Client: The target is a putative Fis-like DNA-binding protein from Moraxellaceae.

Target sequence: MMTPIPPTMTQQENTPLYNEVKKMVESYFMHLNGEQTTNMYETFLHEFEKPLLVAVMKHTRNNQSKAAQTLGLNRGTLRTKLKTHGLL

Starting minibinder: SRKVKRKLAALFGVTIAILFIEEQMRKNGASEDLVKMLEDLLEMHEEARREYEQAVREAEAAQ

Predicted structure:
Amino acid sequence: MMTPIPPTMTQQENTPLYNEVKKMVESYFMHLNGEQTTNMYETFLHEFEKPLLVAVMKHTRNNQSKAAQTLGLNRGTLRTKLKTHGLL
Amino acid sequence: SRKVKRKLAALFGVTIAILFIEEQMRKNGASEDLVKMLEDLLEMHEEARREYEQAVREAEAAQ
């Protein structure tokens, strides 16, 4: 089964975003100093999502429908993420 | 130090959020919504940077 996403759609190589994500992951591994890690995906996702959600809710004056539209998320998905981050 | 790692993760999280918004502005234009979100994210980045640097100083002082 081929992946549903071609390589050019996962993370764009040579973009500033790609490079900073790579640097972040490498730096994080350096700070582990050989420790085992679990939940790294969730940790980075959580740290990325929180500031973005804070900014959009401030801008939309807590209007969930507008915030969902701005972020390109359906309202149910946004609501779940807001609950996860303690913003609801 | 666990605190240093937490603060580093937080600093990189807001940094990635900024770059994500800048990429959306490049691809789709710099709407007023995106500009205002970027301004808020830049303020959060400065706060996160200060907290990370403080955590590093505390860890060094404990050596």

Consultant: The structures are computer models, and every effect on binding is predicted from them, not measured.

Client: The binder's Gly13 grazes the target's Glu47, Phe48 and Pro51, and its Ala17 rests on Phe48. Would G13H with A17V change predicted binding?

Consultant: Yes, it weakens, and no reliable pose emerges. Larger side chains may crowd this surface, though neither substitution can be blamed alone.

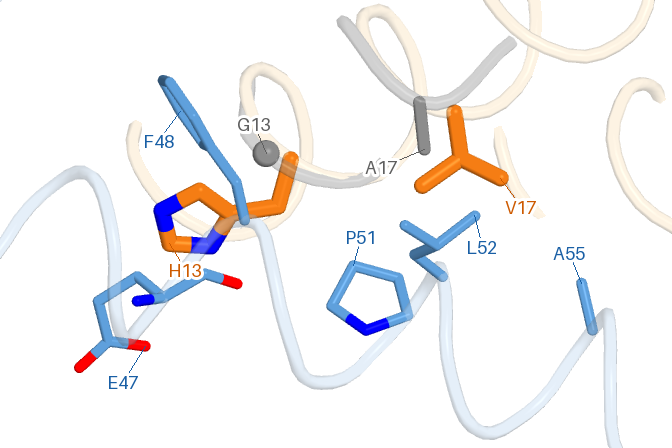
G13H and A17V near target Glu47, Phe48 and Pro51, with old side chains gray, new ones orange and target residues blue. Only one of the repeated predictions is pictured each time, with dashes for its possible hydrogen bonds; the description keeps to bonds found in a majority of the models.

Client: Ala9 skims the target's Tyr28 and Glu47. Is A9H, with G13K at that same glycine, an improvement or a regression?

Consultant: A predicted regression, again without a dependable pose. Lack of room is a plausible cause.

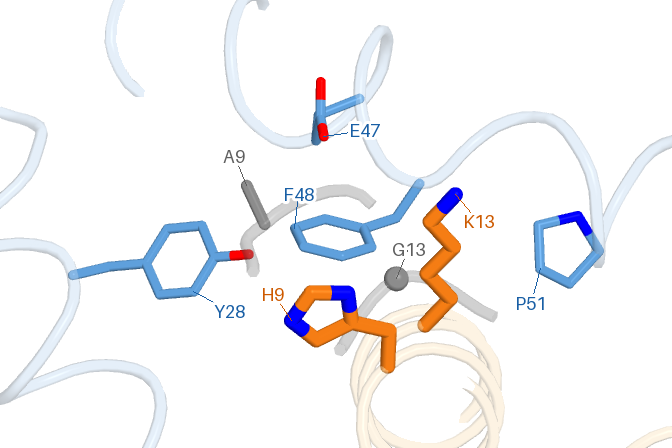
A9H and G13K with target Tyr28, Glu47, Phe48 and Pro51.

Client: Lys5 touches the target's His31 and forms a salt bridge with its Glu35, while Val14 meets its Pro51. Does K5R with V14E help, hurt or do neither?

Consultant: Neither, in the predictions, so the start remains the running best. Arg5 keeps those contacts, adds target Tyr28 and Leu32, and hydrogen-bonds to the His31 backbone. Glu14 still meets Pro51. Extra contacts need not mean improvement.

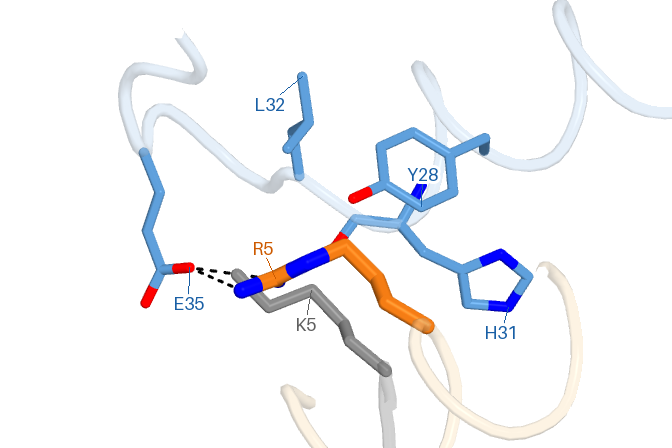
K5R with target Tyr28, His31, Leu32 and Glu35.

Client: Lys36, in the binder's second helix, lies against target His59. Would K36G bind any differently?

Consultant: Yes, far more strongly by prediction, and it becomes the running best. The Gly36 backbone hydrogen-bonds to His59, binder Met37 also reaches that histidine, and binder Asp33 gains a salt bridge to target Lys66. Removing a long, positive side chain may let the helix settle closer.

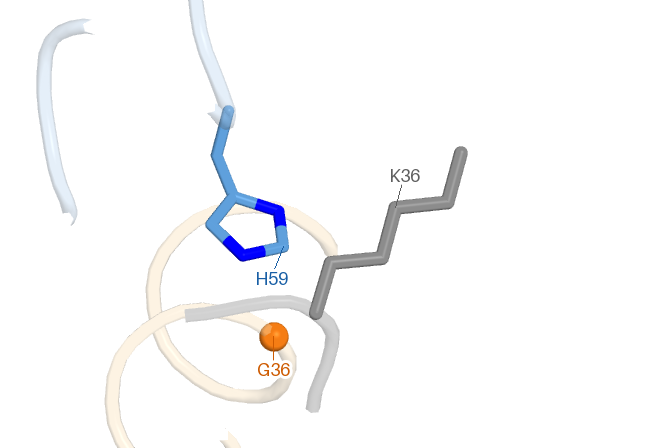
K36G with target His59.

Client: Ala10 only brushes target Glu47. Is A10L a step forward or back?

Consultant: A predicted step back. Leucine hardly reaches Glu47 either, so the contacts don't explain it.

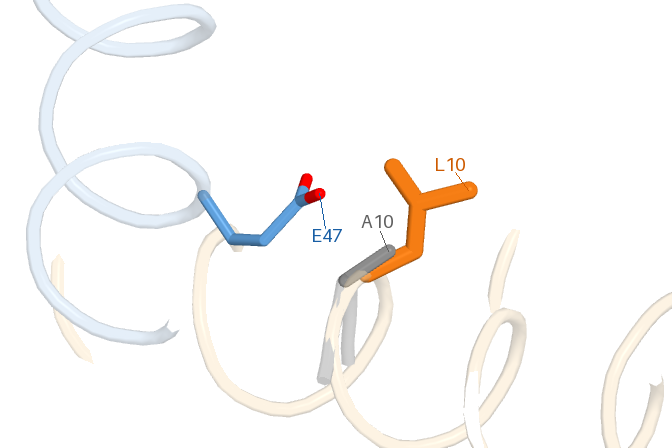
A10L with target Glu47.

Client: Met25, in the binder's first helix, has no consistent target contact. How do you rate M25L?

Consultant: It hurts predicted binding badly. Leucine has no lasting contact either, so the cause is unclear, perhaps packing within the binder.

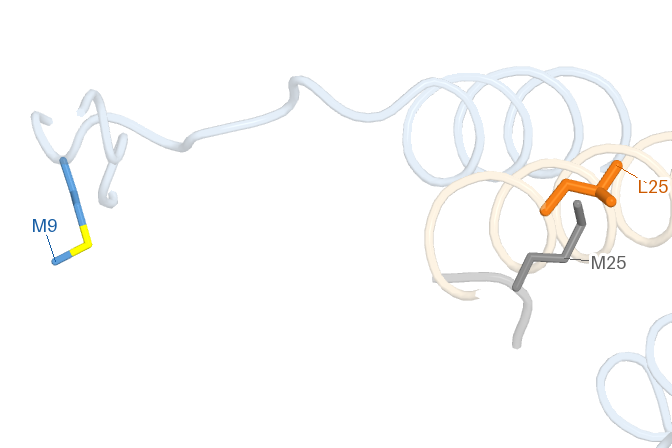
M25L with target Met9.

Client: Ala17 sits against target Phe48 and Leu52. Asp40 forms a salt bridge with the target's Lys58 and a hydrogen bond with its His59. Would A17Y with D40S alter binding?

Consultant: Yes, it is predicted to be far weaker, with no trustworthy pose. Tyrosine may not fit, and serine lacks the charge for a salt bridge; either could be responsible.

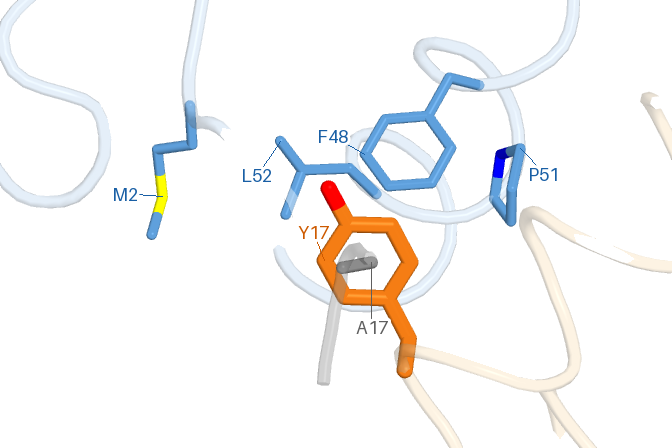
A17Y with target Phe48, Pro51 and Leu52.

Client: Lys5 still engages target His31 and Glu35, and Ile16 touches target Val21 and Phe48. Is K5L with I16L an improvement or a regression?

Consultant: A predicted improvement, and both substitutions carry forward. Leu5 gives up the salt bridge and lies against target Tyr28 and His31, while Leu16 keeps only Phe48. Nonpolar packing on those rings may outweigh an exposed charge pair, but neither substitution is tested alone.

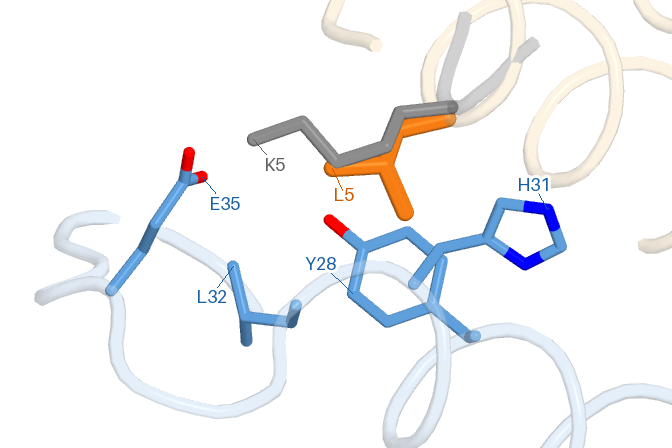
K5L with target Tyr28, His31, Leu32 and Glu35.

Client: Met37 contacts target Ala55, Val56 and His59, and Asp40 holds target Lys58 and His59. Does M37I with D40T help or hurt, if either?

Consultant: It hurts predicted binding. Ile37 keeps the same partners. Thr40 touches Ala55 and hydrogen-bonds to His59, but the salt bridge is gone. That loss may matter, as might isoleucine's branched shape.

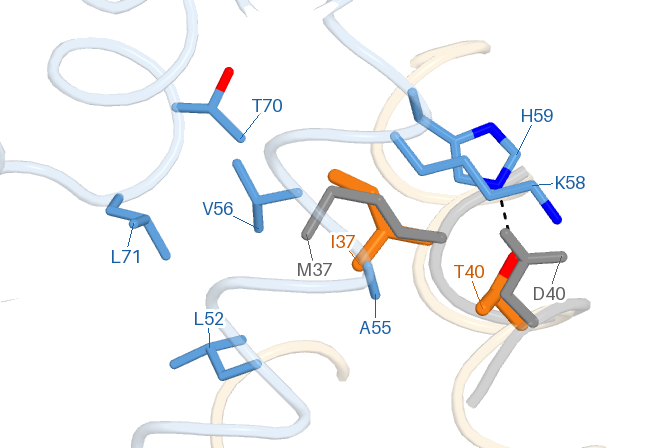
M37I and D40T with target Ala55, Val56, Lys58 and His59.

Client: Phe20 leans on target Phe48 and Leu52. Would F20V make a difference?

Consultant: Yes, modelled binding is weaker. Valine retains Phe48 but loses Leu52, probably being too short to span this hydrophobic patch.

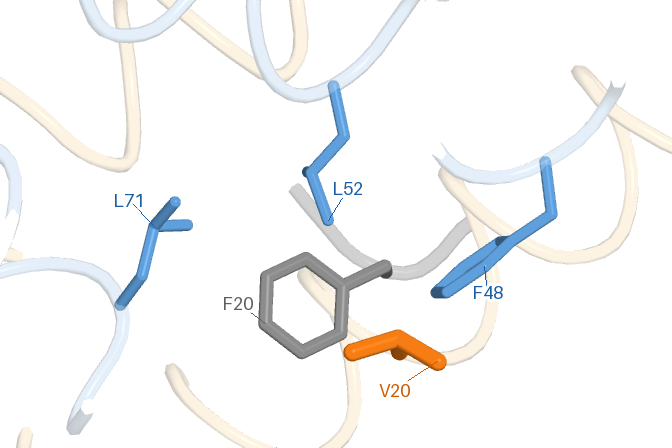
F20V with target Phe48, Leu52 and Leu71.

Client: Leu5 meets target Tyr28 and His31, while binder Tyr52 just skirts target Ser27 and His31. Is L5V with Y52H better or worse than the running best?

Consultant: Neither; the mutant is predicted to be on par and is not kept. Val5 reaches both rings, and His52 makes no regular contact. A smaller nonpolar residue seems sufficient at position 5.

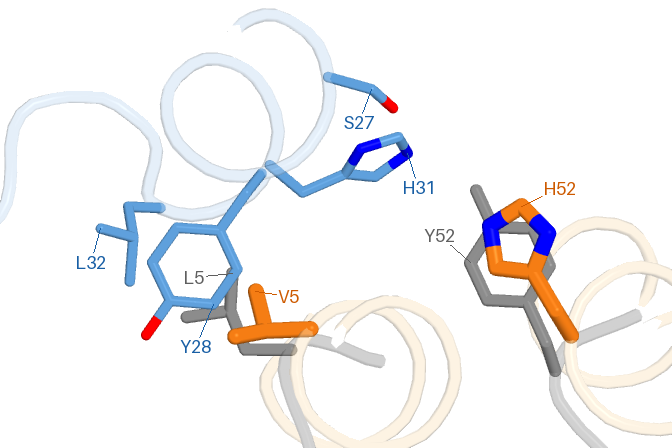
L5V and Y52H with target Ser27, Tyr28 and His31.

Client: Ala9 now rests on target Phe44, and Gly13 lightly touches target Glu47 and Phe48. What is your rating for A9E with G13R?

Consultant: It hurts greatly in the predictions, leaving no credible pose. Every mutant enlarging Gly13 fares worse, suggesting tight space, although each carries another substitution. Glu9 could also be repelled by Glu47.

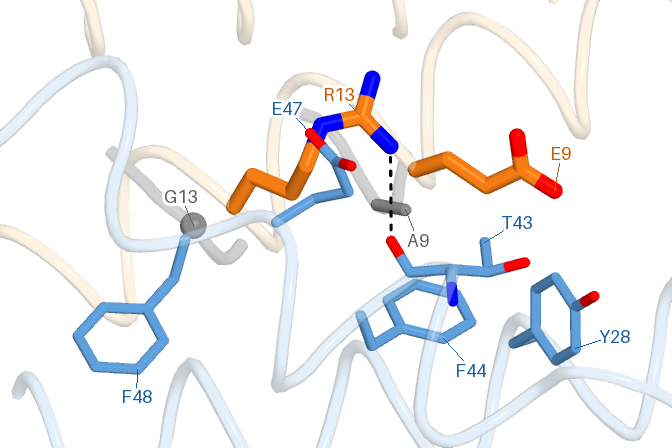
A9E and G13R with target Phe44, Glu47 and Phe48.

Client: With Leu5 on target Tyr28 and His31, and Val14 on target Pro51, would L5P plus V14F bind differently?

Consultant: Yes, far more weakly, as computed. Both positions keep their partners and Pro5 adds target Leu32, but contacts shift elsewhere: binder Ala17 loses target Phe48, and binder Met44 loses Pro51. Proline may distort the helix, or phenylalanine may displace its neighbours.

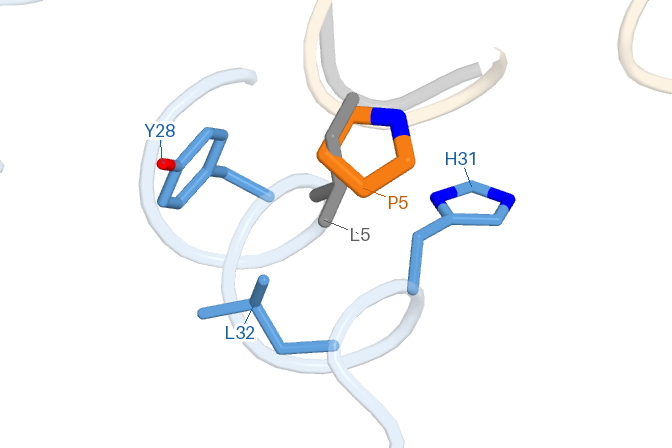
L5P with target Tyr28, His31 and Leu32.

Client: Asp40 pairs with target Lys58 and hydrogen-bonds to target His59. Is D40E a gain or a loss?

Consultant: A predicted loss. The salt bridge survives, but binder positions 36 and 40 both lose their hydrogen bonds to His59, although binder Asp33 gains one. Length appears to matter even with the charge preserved.

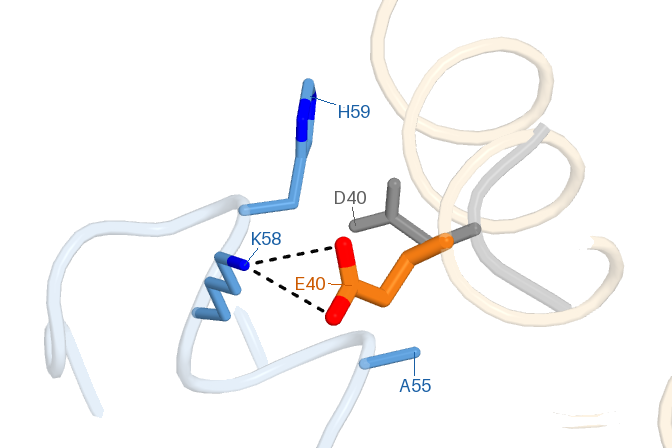
D40E with target Ala55, Lys58 and His59.

Client: Val4 touches target His31. Is V4L helpful, harmful or neutral?

Consultant: Neutral by prediction, so valine stays. Leucine makes the same contact, and its extra carbon apparently adds little.

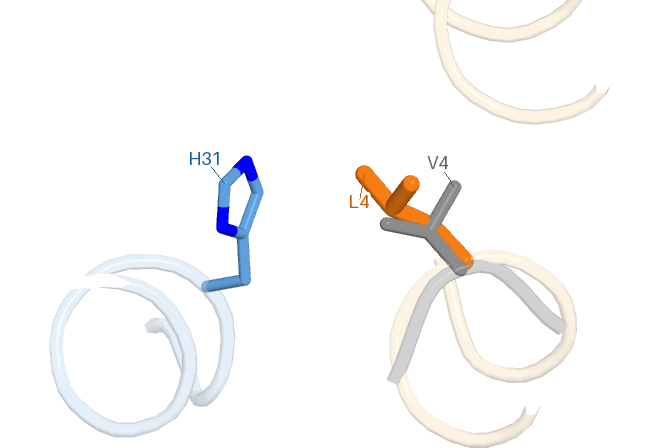
V4L with target His31.

Client: Asp33 has a salt bridge with target Lys66. Would D33M shift binding?

Consultant: No, essentially no change is expected, and aspartate stays. Methionine lies against target His59, Lys66 and Thr70, which may offset the lost charge pair.

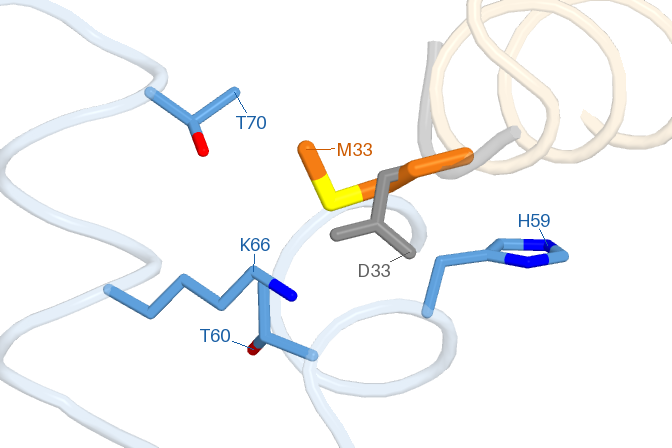
D33M with target His59, Lys66 and Thr70.

Client: Phe12 nestles among target Val21, Met24, Val25 and Phe44. Is F12I an improvement or a regression?

Consultant: A large predicted improvement, making it the running best. Ile12 keeps all but Val21. Binder Thr15, Leu16 and Leu19 gain contacts with target Leu17, Val21 and Tyr18 respectively, though binder Ala9 loses Phe44. The smaller hydrophobic side chain probably lets the first helix seat better.

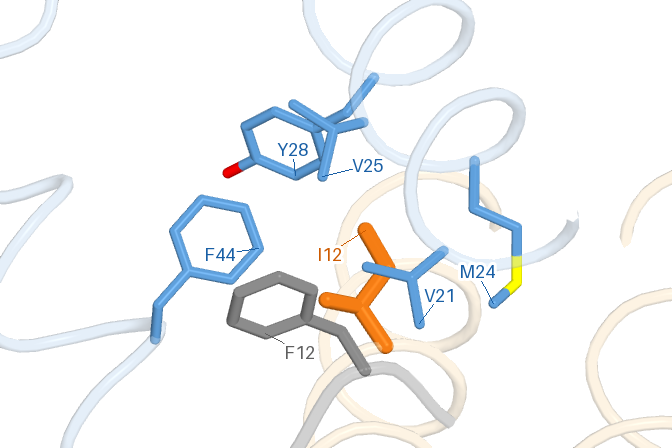
F12I with target Val21, Met24, Val25 and Phe44.

Client: Which design ranks highest overall?

Consultant: The one carrying K5L, F12I, I16L and K36G, predicted to bind far better than the start: SRKVLRKLAALIGVTLAILFIEEQMRKNGASEDLVGMLEDLLEMHEEARREYEQAVREAEAAQ

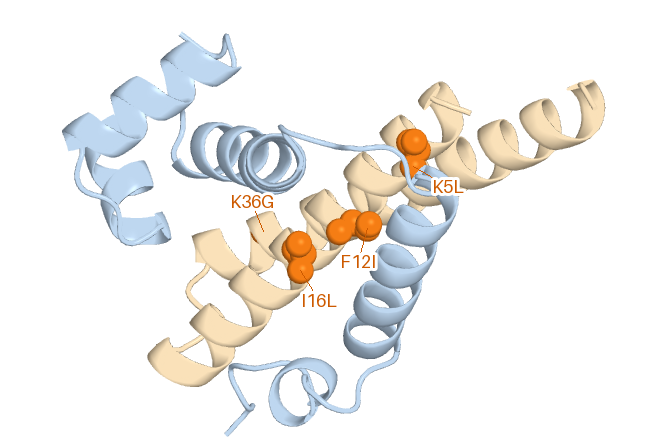
The final complex, with the target pale blue, the binder pale orange and side chains that differ from the start as orange spheres.

Client: What does this target want from a binder?

Consultant: The predictions favor a hydrophobic face on the first helix: leucine or valine at 5 against target Tyr28 and His31, and isoleucine over phenylalanine at 12 against target Met24, Val25 and Phe44. Binder Leu16, Ala17 and the large Phe20 cover the patch around target Phe48 and Leu52.

On the second helix, they favor glycine at 36 beside target His59, methionine at 37 over target Ala55 and Val56, and aspartate at 40 to engage target Lys58 and His59 together. Binder positions 4 and 33 show some tolerance.

They disfavor shrinking Phe20 to valine, lengthening Asp40, and leucine at 10 or 25. On the less certain evidence of paired substitutions, they also argue against bulk at 9, 13 and 17, and against proline at 5 combined with phenylalanine at 14.